# Mutating a minibinder against 7,8-dihydroneopterin aldolase

The target is bacterial 7,8-dihydroneopterin aldolase.

Target sequence: MIIKIENLRLRTIIGVYDWEKENRQDLIINVTIDFDGRKAAESDDIDDTLDYKAINKKIISFVETNDFNLLERVAGGICDIVFEDPAVRWASVKVEKPGALRFADSVSVTEARER

Starting binder: NREIRRLQRRIRRVIRLIAELYADYDIDDEHAEDYFYNLQKRFRKLERARGLSPEEAEEYYRNMLETLEGILKYLRRQIRRRRRRRRRRRHRRR

Backbone model:
């Protein structure tokens, strides 16, 4: 089964340029998680499904309470959080930095990982 | 919404101030300039956006203003640092 966290918009210190180290920037985060949801689909029990609310809370805390140089570090850390739940089989994490390149809407890094 | 219009006016003022700094000074910070260019583009898109609640729009405008004010502060500091370095060079030559 697929759960998606779509367009999670957070602000953090990200980048290596002097002005970036002093000013928060927007990041747009998209998480796609494939997990074993068969038991939850049968039982209708919240204890049998992926706790995406807890995952989202950890992502918010990780991104907002740390300083970053690289988009890869943010994507990798979010993947680490997602894979703490053993029900996760595969995930894709896209971290987008709007306005980082002239004439482009954004630059992004995607990490895809399987268990 | 009165607060959204107030934020928009402040954003326009800060954009003009930043643009005047680039026009009046030889600022060599292409990365900050590229980001400033993209913020202006995003501001125009946000002004045309539909389907946003007043609360969502206000949040987006406040976040954009915070970044623009940060850029303005950074650029003003760079201009002051260059003026101090030029004075030190002339002082040492004496």
């Amino acid at each position: 089964m697929i759960i998606k966290i779509e367009n999670l918009r957070l602000r953090t210190i990200i980048g290596v340029y002097d002005w970036e180290k002093e000013n928060r920037q927007d990041l747009i985060i998209n998480v796609t998680i494939d997990f074993d949801g068969r038991k939850a689909a049968e039982s209708d029990d919240i204890d049998d499904t992926l706790d995406y609310k807890a995952i989202n809370k950890k992502i918010i805390s990780f991104v907002e309470t740390n300083d970053f140089n690289l988009l890869e570090r943010v994507a990798g850390g979010i993947c680490d959080i997602v894979f703490e739940d053993p029900a996760v089989r595969w995930a894709s994490v896209k971290v987008e930095k709007p306005g980082a390149l002239r004439f482009a809407d954004s630059v992004s890094v995607t990490e895809a990982r399987e268990r | 919404n009165r607060e959204i219009r107030r934020l928009q006016r402040r954003i326009r003022r800060v954009i003009r101030l930043i643009a005047e700094l680039y026009a009046d000074y030889d600022i060599d910070d292409e990365h900050a300039e590229d980001y400033f260019y993209n913020l202006q583009k995003r501001f125009r898109k946000l002004e045309r956006a539909r389907g946003l609640s007043p609360e969502e729009a206000e949040e987006y405008y406040r976040n954009m203003l915070e970044t623009l004010e940060g850029i303005l502060k950074y650029l003003r500091r760079q201009i002051r640092r260059r003026r101090r370095r030029r004075r030190r060079r002339r002082h040492r030559r004496r």

All structures and binding effects described here are computed predictions, and none has been measured.

## K41→H + E59→F + R77→E

Q: Binder K41 (helix 2) and R77 (helix 3) form salt bridges with target D105 and E22, while E59 (helix 3) has no steady partner. Say we introduce K41→H + E59→F + R77→E. Is the prediction gain, loss, or no real change in binding?

A: Loss, and the starting binder remains the current lead. The variant has no reliable pose. Removing positive charges opposite acidic target residues may be responsible, but no mutation is isolated.

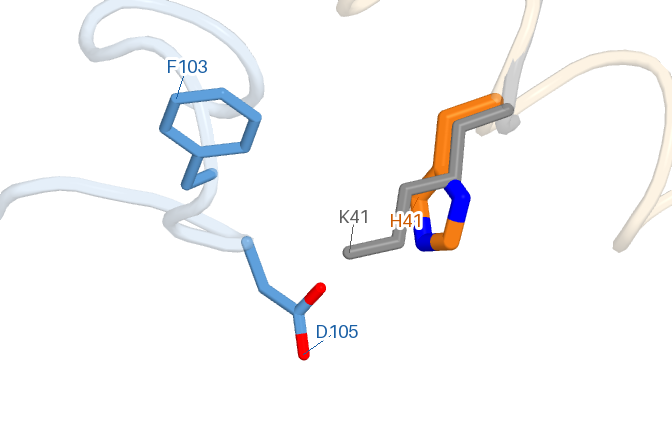
K41→H near target F103 and D105, overlaid on the earlier design's pose, with the old side chain gray, the new one orange and target residues blue. These views use one predicted model apiece and draw its polar contacts as dashes; some don't hold up in repeat predictions, and the text doesn't count them.

## A32→L

Q: Binder A32, in helix 2, rests against target W19. Does A32→L affect predicted binding?

A: It seems to: binding improves, and this design becomes the current lead. Leucine also touches W19 and probably covers more of its ring. The gain comes despite binder K41 losing its salt bridge, and binder R42 and I71 losing contact with target P98 and W19, respectively.

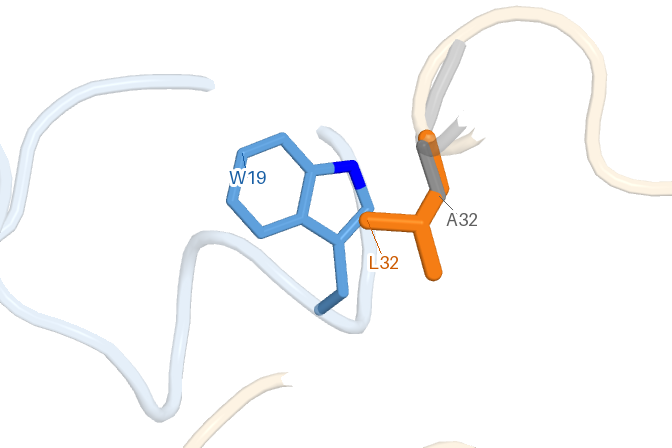
A32→L beside target W19.

## Y60→D

Q: Binder Y60, in helix 3, lies against target R9. Is the predicted effect of Y60→D on affinity enhancing, neutral, or detrimental?

A: Neutral, so Y60 stays. Aspartate forms a salt bridge with R9, which may only make up for the lost ring contact.

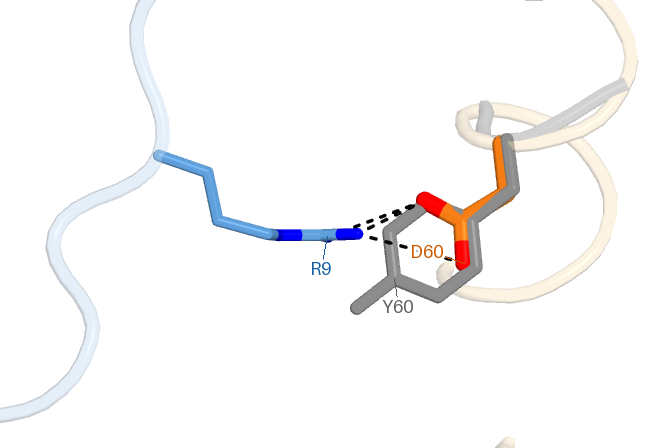
Y60→D beside target R9.

## D34→Q + Y35→A + E66→R

Q: In binder helix 2, D34 pairs with target R102, and Y35 touches target W19, Q25 and G99. Binder E66, in helix 3, bridges target R11 and R24. Is D34→Q + Y35→A + E66→R predicted to retain less affinity than the current lead?

A: Yes, far less, and it is dropped. No dependable pose emerges. Losing an acid, removing a ring and placing arginine opposite arginines could each contribute.

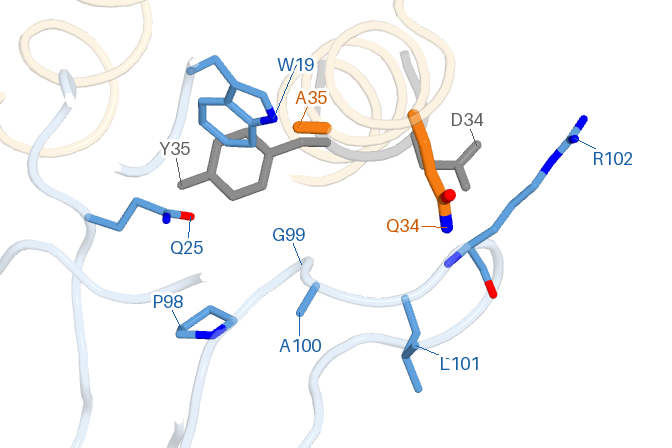
Y35→A and D34→Q with target W19, Q25 and P98 through R102.

## N38→L

Q: Binder N38, in helix 2, touches target G99 and hydrogen-bonds to the backbone of target G99 and L101. Is predicted binding enhanced by N38→L?

A: No, it is greatly diminished, and N38 stays. The model cannot place this variant with confidence. Leucine is similar in size but lacks the amide, so it probably leaves the target loop's polar backbone without a partner.

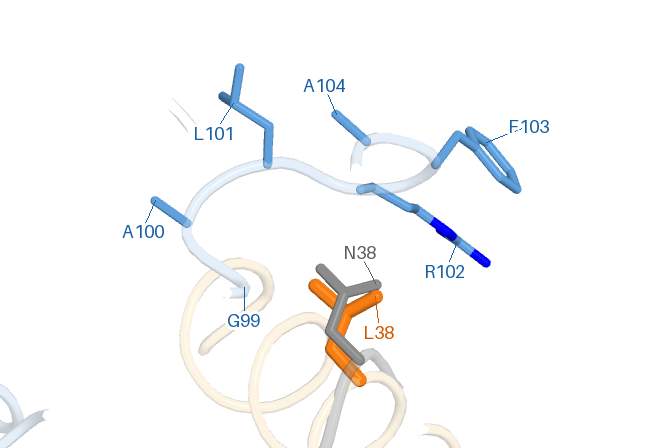
N38→L beside target G99 through A104.

## T67→D

Q: Binder T67, in helix 3, hydrogen-bonds to target R11 and the backbone of target R24. Say we make T67→D. Should we expect gain, loss, or no real change in binding?

A: No real change, so T67 stays. Aspartate forms a salt bridge with R11 but sits near the negative target D26, and the effects may cancel.

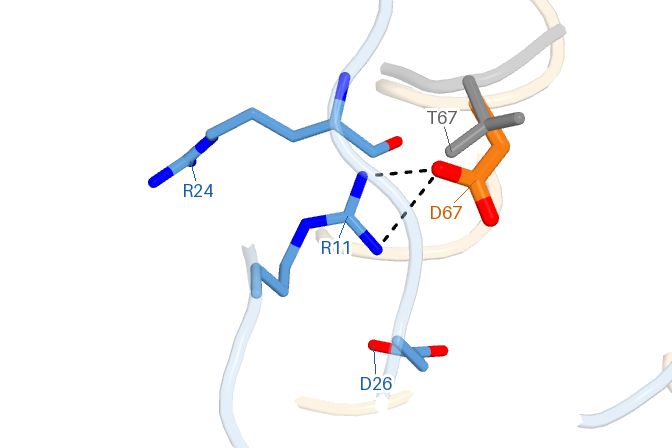
T67→D among target R11, R24 and D26.

## H31→V + K45→E + N63→Y

Q: Binder H31 (helix 2) touches target Y17, W19 and E20, hydrogen-bonding to W19. Binder K45 (helix 2) pairs with target D105, and binder N63 (helix 3) touches target R11. Does H31→V + K45→E + N63→Y affect predicted binding?

A: It seems to: binding weakens sharply, and the current lead stands. The pose is uncertain. Valine cannot supply a side-chain hydrogen bond, glutamate may repel D105, and tyrosine may crowd R11.

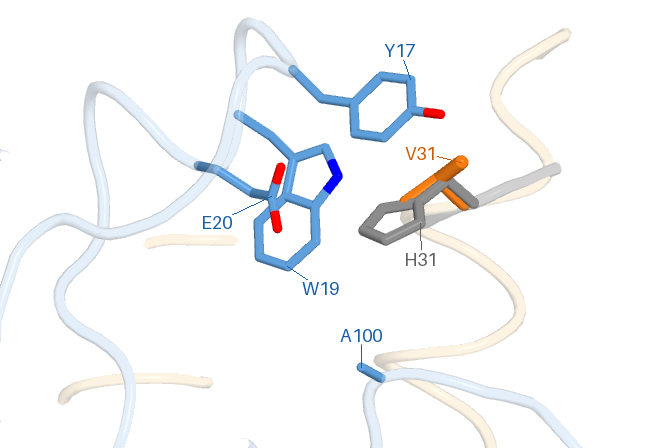
H31→V near target Y17, W19 and E20.

## H31→K + N63→Y + T67→E

Q: Binder H31 lies against target Y17, W19 and E20, while binder N63 and T67 meet target R11, with T67 also reaching the R24 backbone. How does the model classify H31→K + N63→Y + T67→E for affinity: enhancing, neutral, or detrimental?

A: Strongly detrimental, with no trustworthy pose, and it is discarded. Like the previous design, it replaces H31 and puts tyrosine at 63, making both suspects without singling out either.

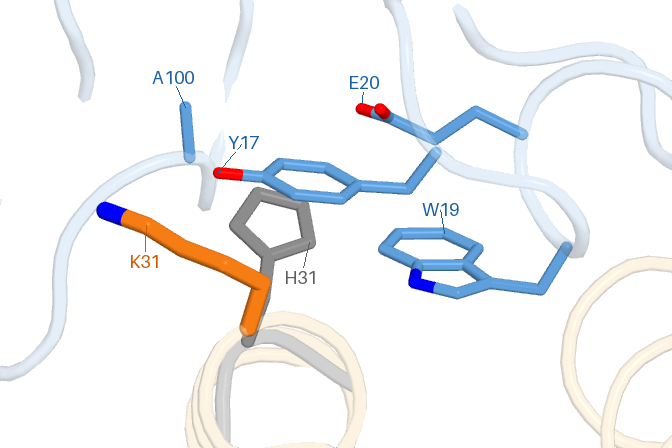
H31→K near target Y17, W19 and E20.

## L32→Y + D34→N + R42→Q

Q: Along binder helix 2, L32 touches target W19, while D34 and R42 form salt bridges with target R102 and D26. Is L32→Y + D34→N + R42→Q expected to retain less affinity than the current lead?

A: Yes, much less, so none of these is kept. Its placement is unresolved. Neutral amides cannot form the salt bridges, and tyrosine may be too bulky beside W19, though their shares of the loss are unknown.

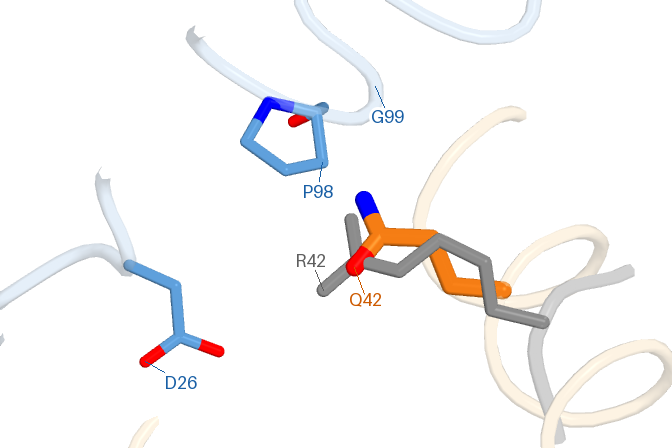
R42→Q near target D26, P98 and G99.

## G70→T

Q: Binder G70, in helix 3, only grazes target N23. Does G70→T enhance modelled binding?

A: No, it diminishes it, and G70 stays. Threonine packs against N23, but binder T67 loses its hydrogen bond to the target R24 backbone. The added bulk may hold the helix away from this loop.

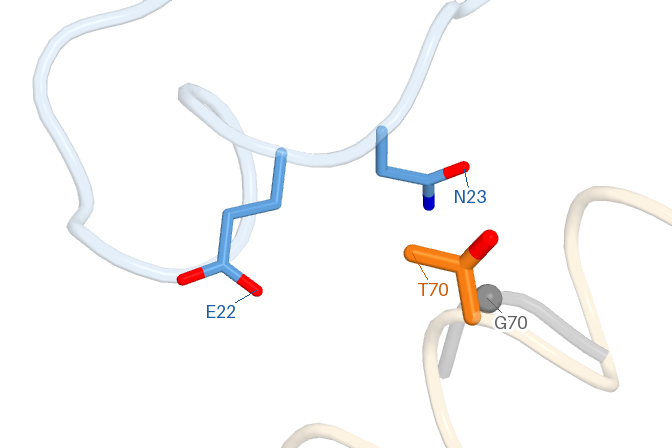
G70→T beside target E22 and N23.

## Y37→E

Q: Binder Y37, in helix 2, leans on target R102 and F103. Say we substitute Y37→E. Does the model give gain, loss, or no real change in binding?

A: No real change, so Y37 stays. Glutamate finds no steady partner, and the binder loses N38's hydrogen bonds to the target backbone and R42's salt bridge with target D26. The contacts do not explain this tolerance.

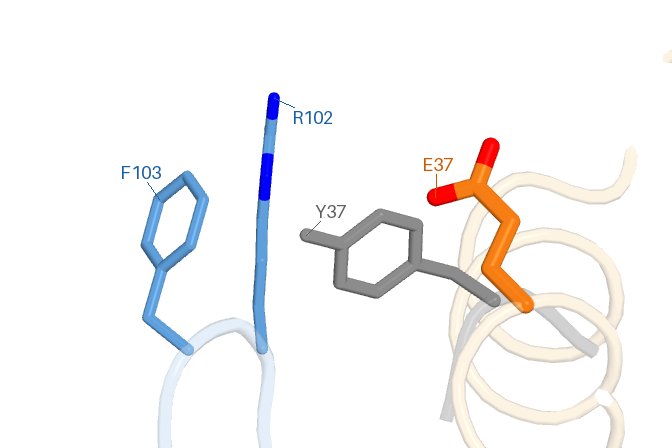
Y37→E near target R102 and F103.

## Y60→R

Q: Binder Y60 packs against target R9. Does Y60→R alter computed binding?

A: It seems to: binding improves, and this design becomes the current lead. Arginine keeps the packing while bringing like charges together. Arginines can stack, but the contacts do not explain why this helps when aspartate's salt bridge does not.

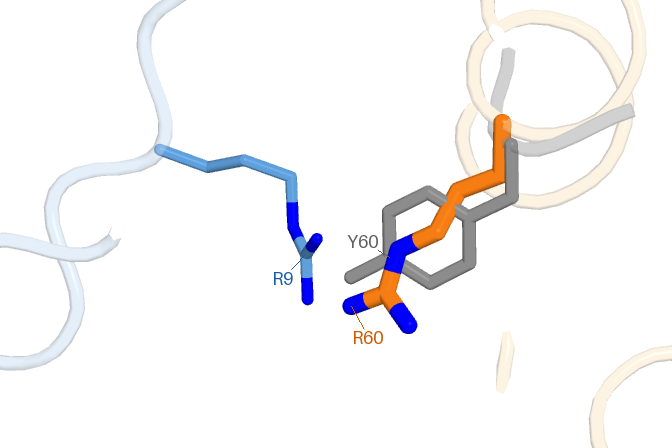
Y60→R beside target R9.

## T67→D with R60 in place

Q: Binder T67 still hydrogen-bonds to target R11 and the R24 backbone. In this background, is the predicted effect of T67→D on affinity enhancing, neutral, or detrimental?

A: Neutral, and T67 stays. Aspartate again pairs with R11 close to target D26, while a backbone hydrogen bond between binder N63 and R11 disappears. Gains and losses appear to balance.

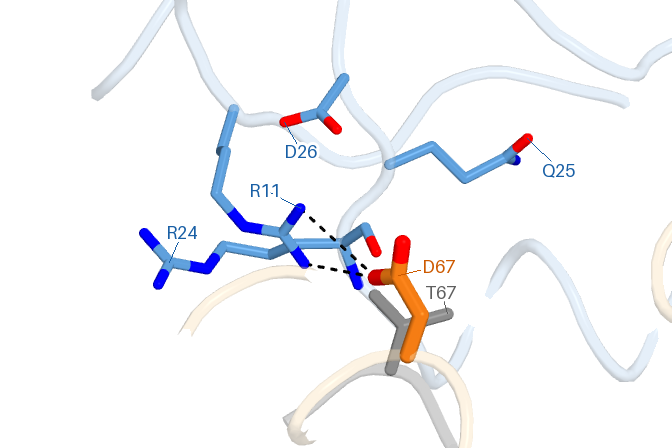
T67→D among target R11, R24, Q25 and D26.

## H31→Q + N63→G + R88→S

Q: Binder H31 contacts target Y17, W19 and E20. Binder N63 touches target R11 and shares a backbone hydrogen bond with it, while binder loop residue R88 has no steady contact. Is H31→Q + N63→G + R88→S predicted to retain less affinity than the current lead?

A: No, it holds more and becomes the current lead. Q31 gives up E20 but keeps the Y17 and W19 contacts, including the hydrogen bond. G63 keeps the backbone bond, and S88 has no steady partner. Binder E30 now pairs with target R102, and binder I71 regains W19. The helices may sit more snugly, but no single mutation can be credited.

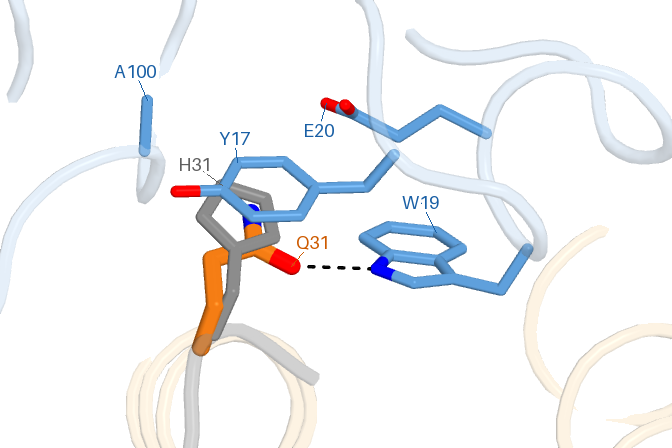
H31→Q near target Y17, W19 and E20.

## L39→M + E59→R + R90→Y

Q: Binder L39 (helix 2), E59 (helix 3) and R90 (loop) all lack steady target contacts. Is predicted binding enhanced by L39→M + E59→R + R90→Y?

A: Yes, enhanced, and this design becomes the current lead. R59 hydrogen-bonds to the backbone of target R9, while M39 and Y90 make no lasting contact. Arginine's reach toward this strand is a plausible reason, although it is not tested alone.

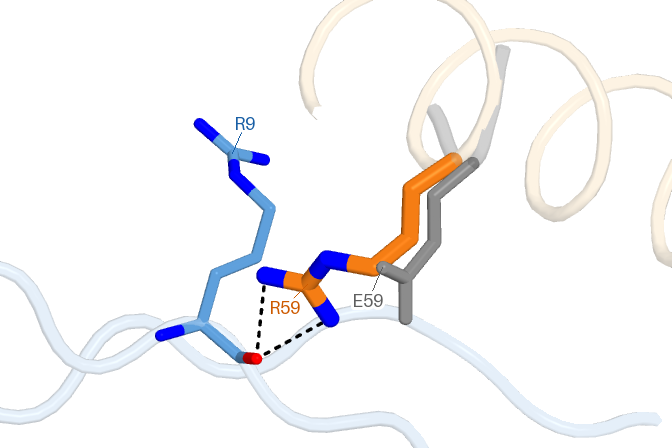
E59→R beside target R9.

## I15→M + Q31→H + R60→Q

Q: Binder I15 (helix 1) has no steady contact, binder Q31 meets target Y17 and W19, and binder R60 touches target R9. Say we build I15→M + Q31→H + R60→Q. Is the prediction gain, loss, or no real change in binding?

A: No real change, so the current lead stands. M15 has no steady partner, H31 keeps the W19 hydrogen bond and regains target E20, and Q60 packs against R9 without the like charge. Both interface positions seem to allow alternatives, unless opposing effects cancel.

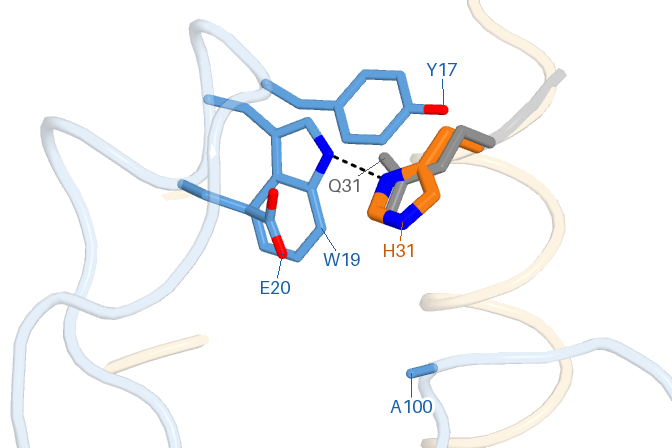
Q31→H near target Y17, W19 and E20.

## The best design

The best design carries H31→Q + A32→L + L39→M + E59→R + Y60→R + N63→G + R88→S + R90→Y. It is predicted to bind far better than the starting binder, with a confidently modelled interface.

Final binder: NREIRRLQRRIRRVIRLIAELYADYDIDDEQLEDYFYNMQKRFRKLERARGLSPEEAERRYRGMLETLEGILKYLRRQIRRRRRRRRSRYHRRR

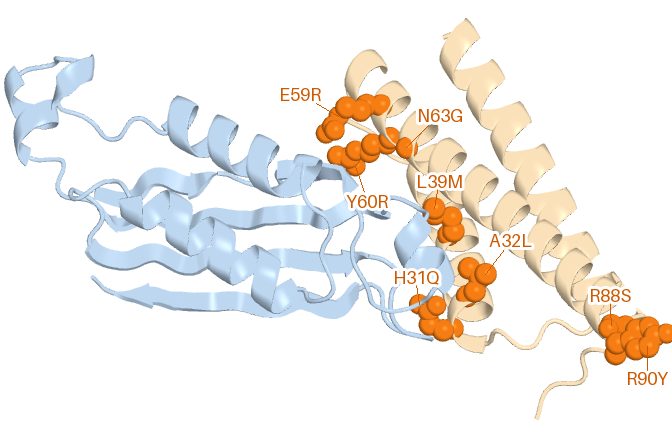
The whole final complex, with the target pale blue, the binder pale orange and side chains that differ from the start as orange spheres.

## What this target wants

The predictions favor binder helices 2 and 3 enclosing target W19 with L32, Y35, I71 and Y74, along with a hydrogen-bonding glutamine or histidine at 31. They favor asparagine at 38, whose amide suits the backbone of target G99 and L101.

The favored design also pairs opposite charges: binder D34 with target R102, R42 with D26, E66 with R11 and R24, and R77 with E22. Evidence that these matter comes only from combined mutations. Near target R9, the predictions favor long side chains, with binder R59 reaching the backbone and R60 packing alongside. Near target R11, binder glycine at 63 and threonine or aspartate at 67 fit.

The predictions argue against leucine at binder position 38 and added bulk at 70, and more tentatively against tyrosine at 63 or neutralizing or reversing those paired charges. A new salt bridge alone, as at 60 or 67, brings no predicted gain.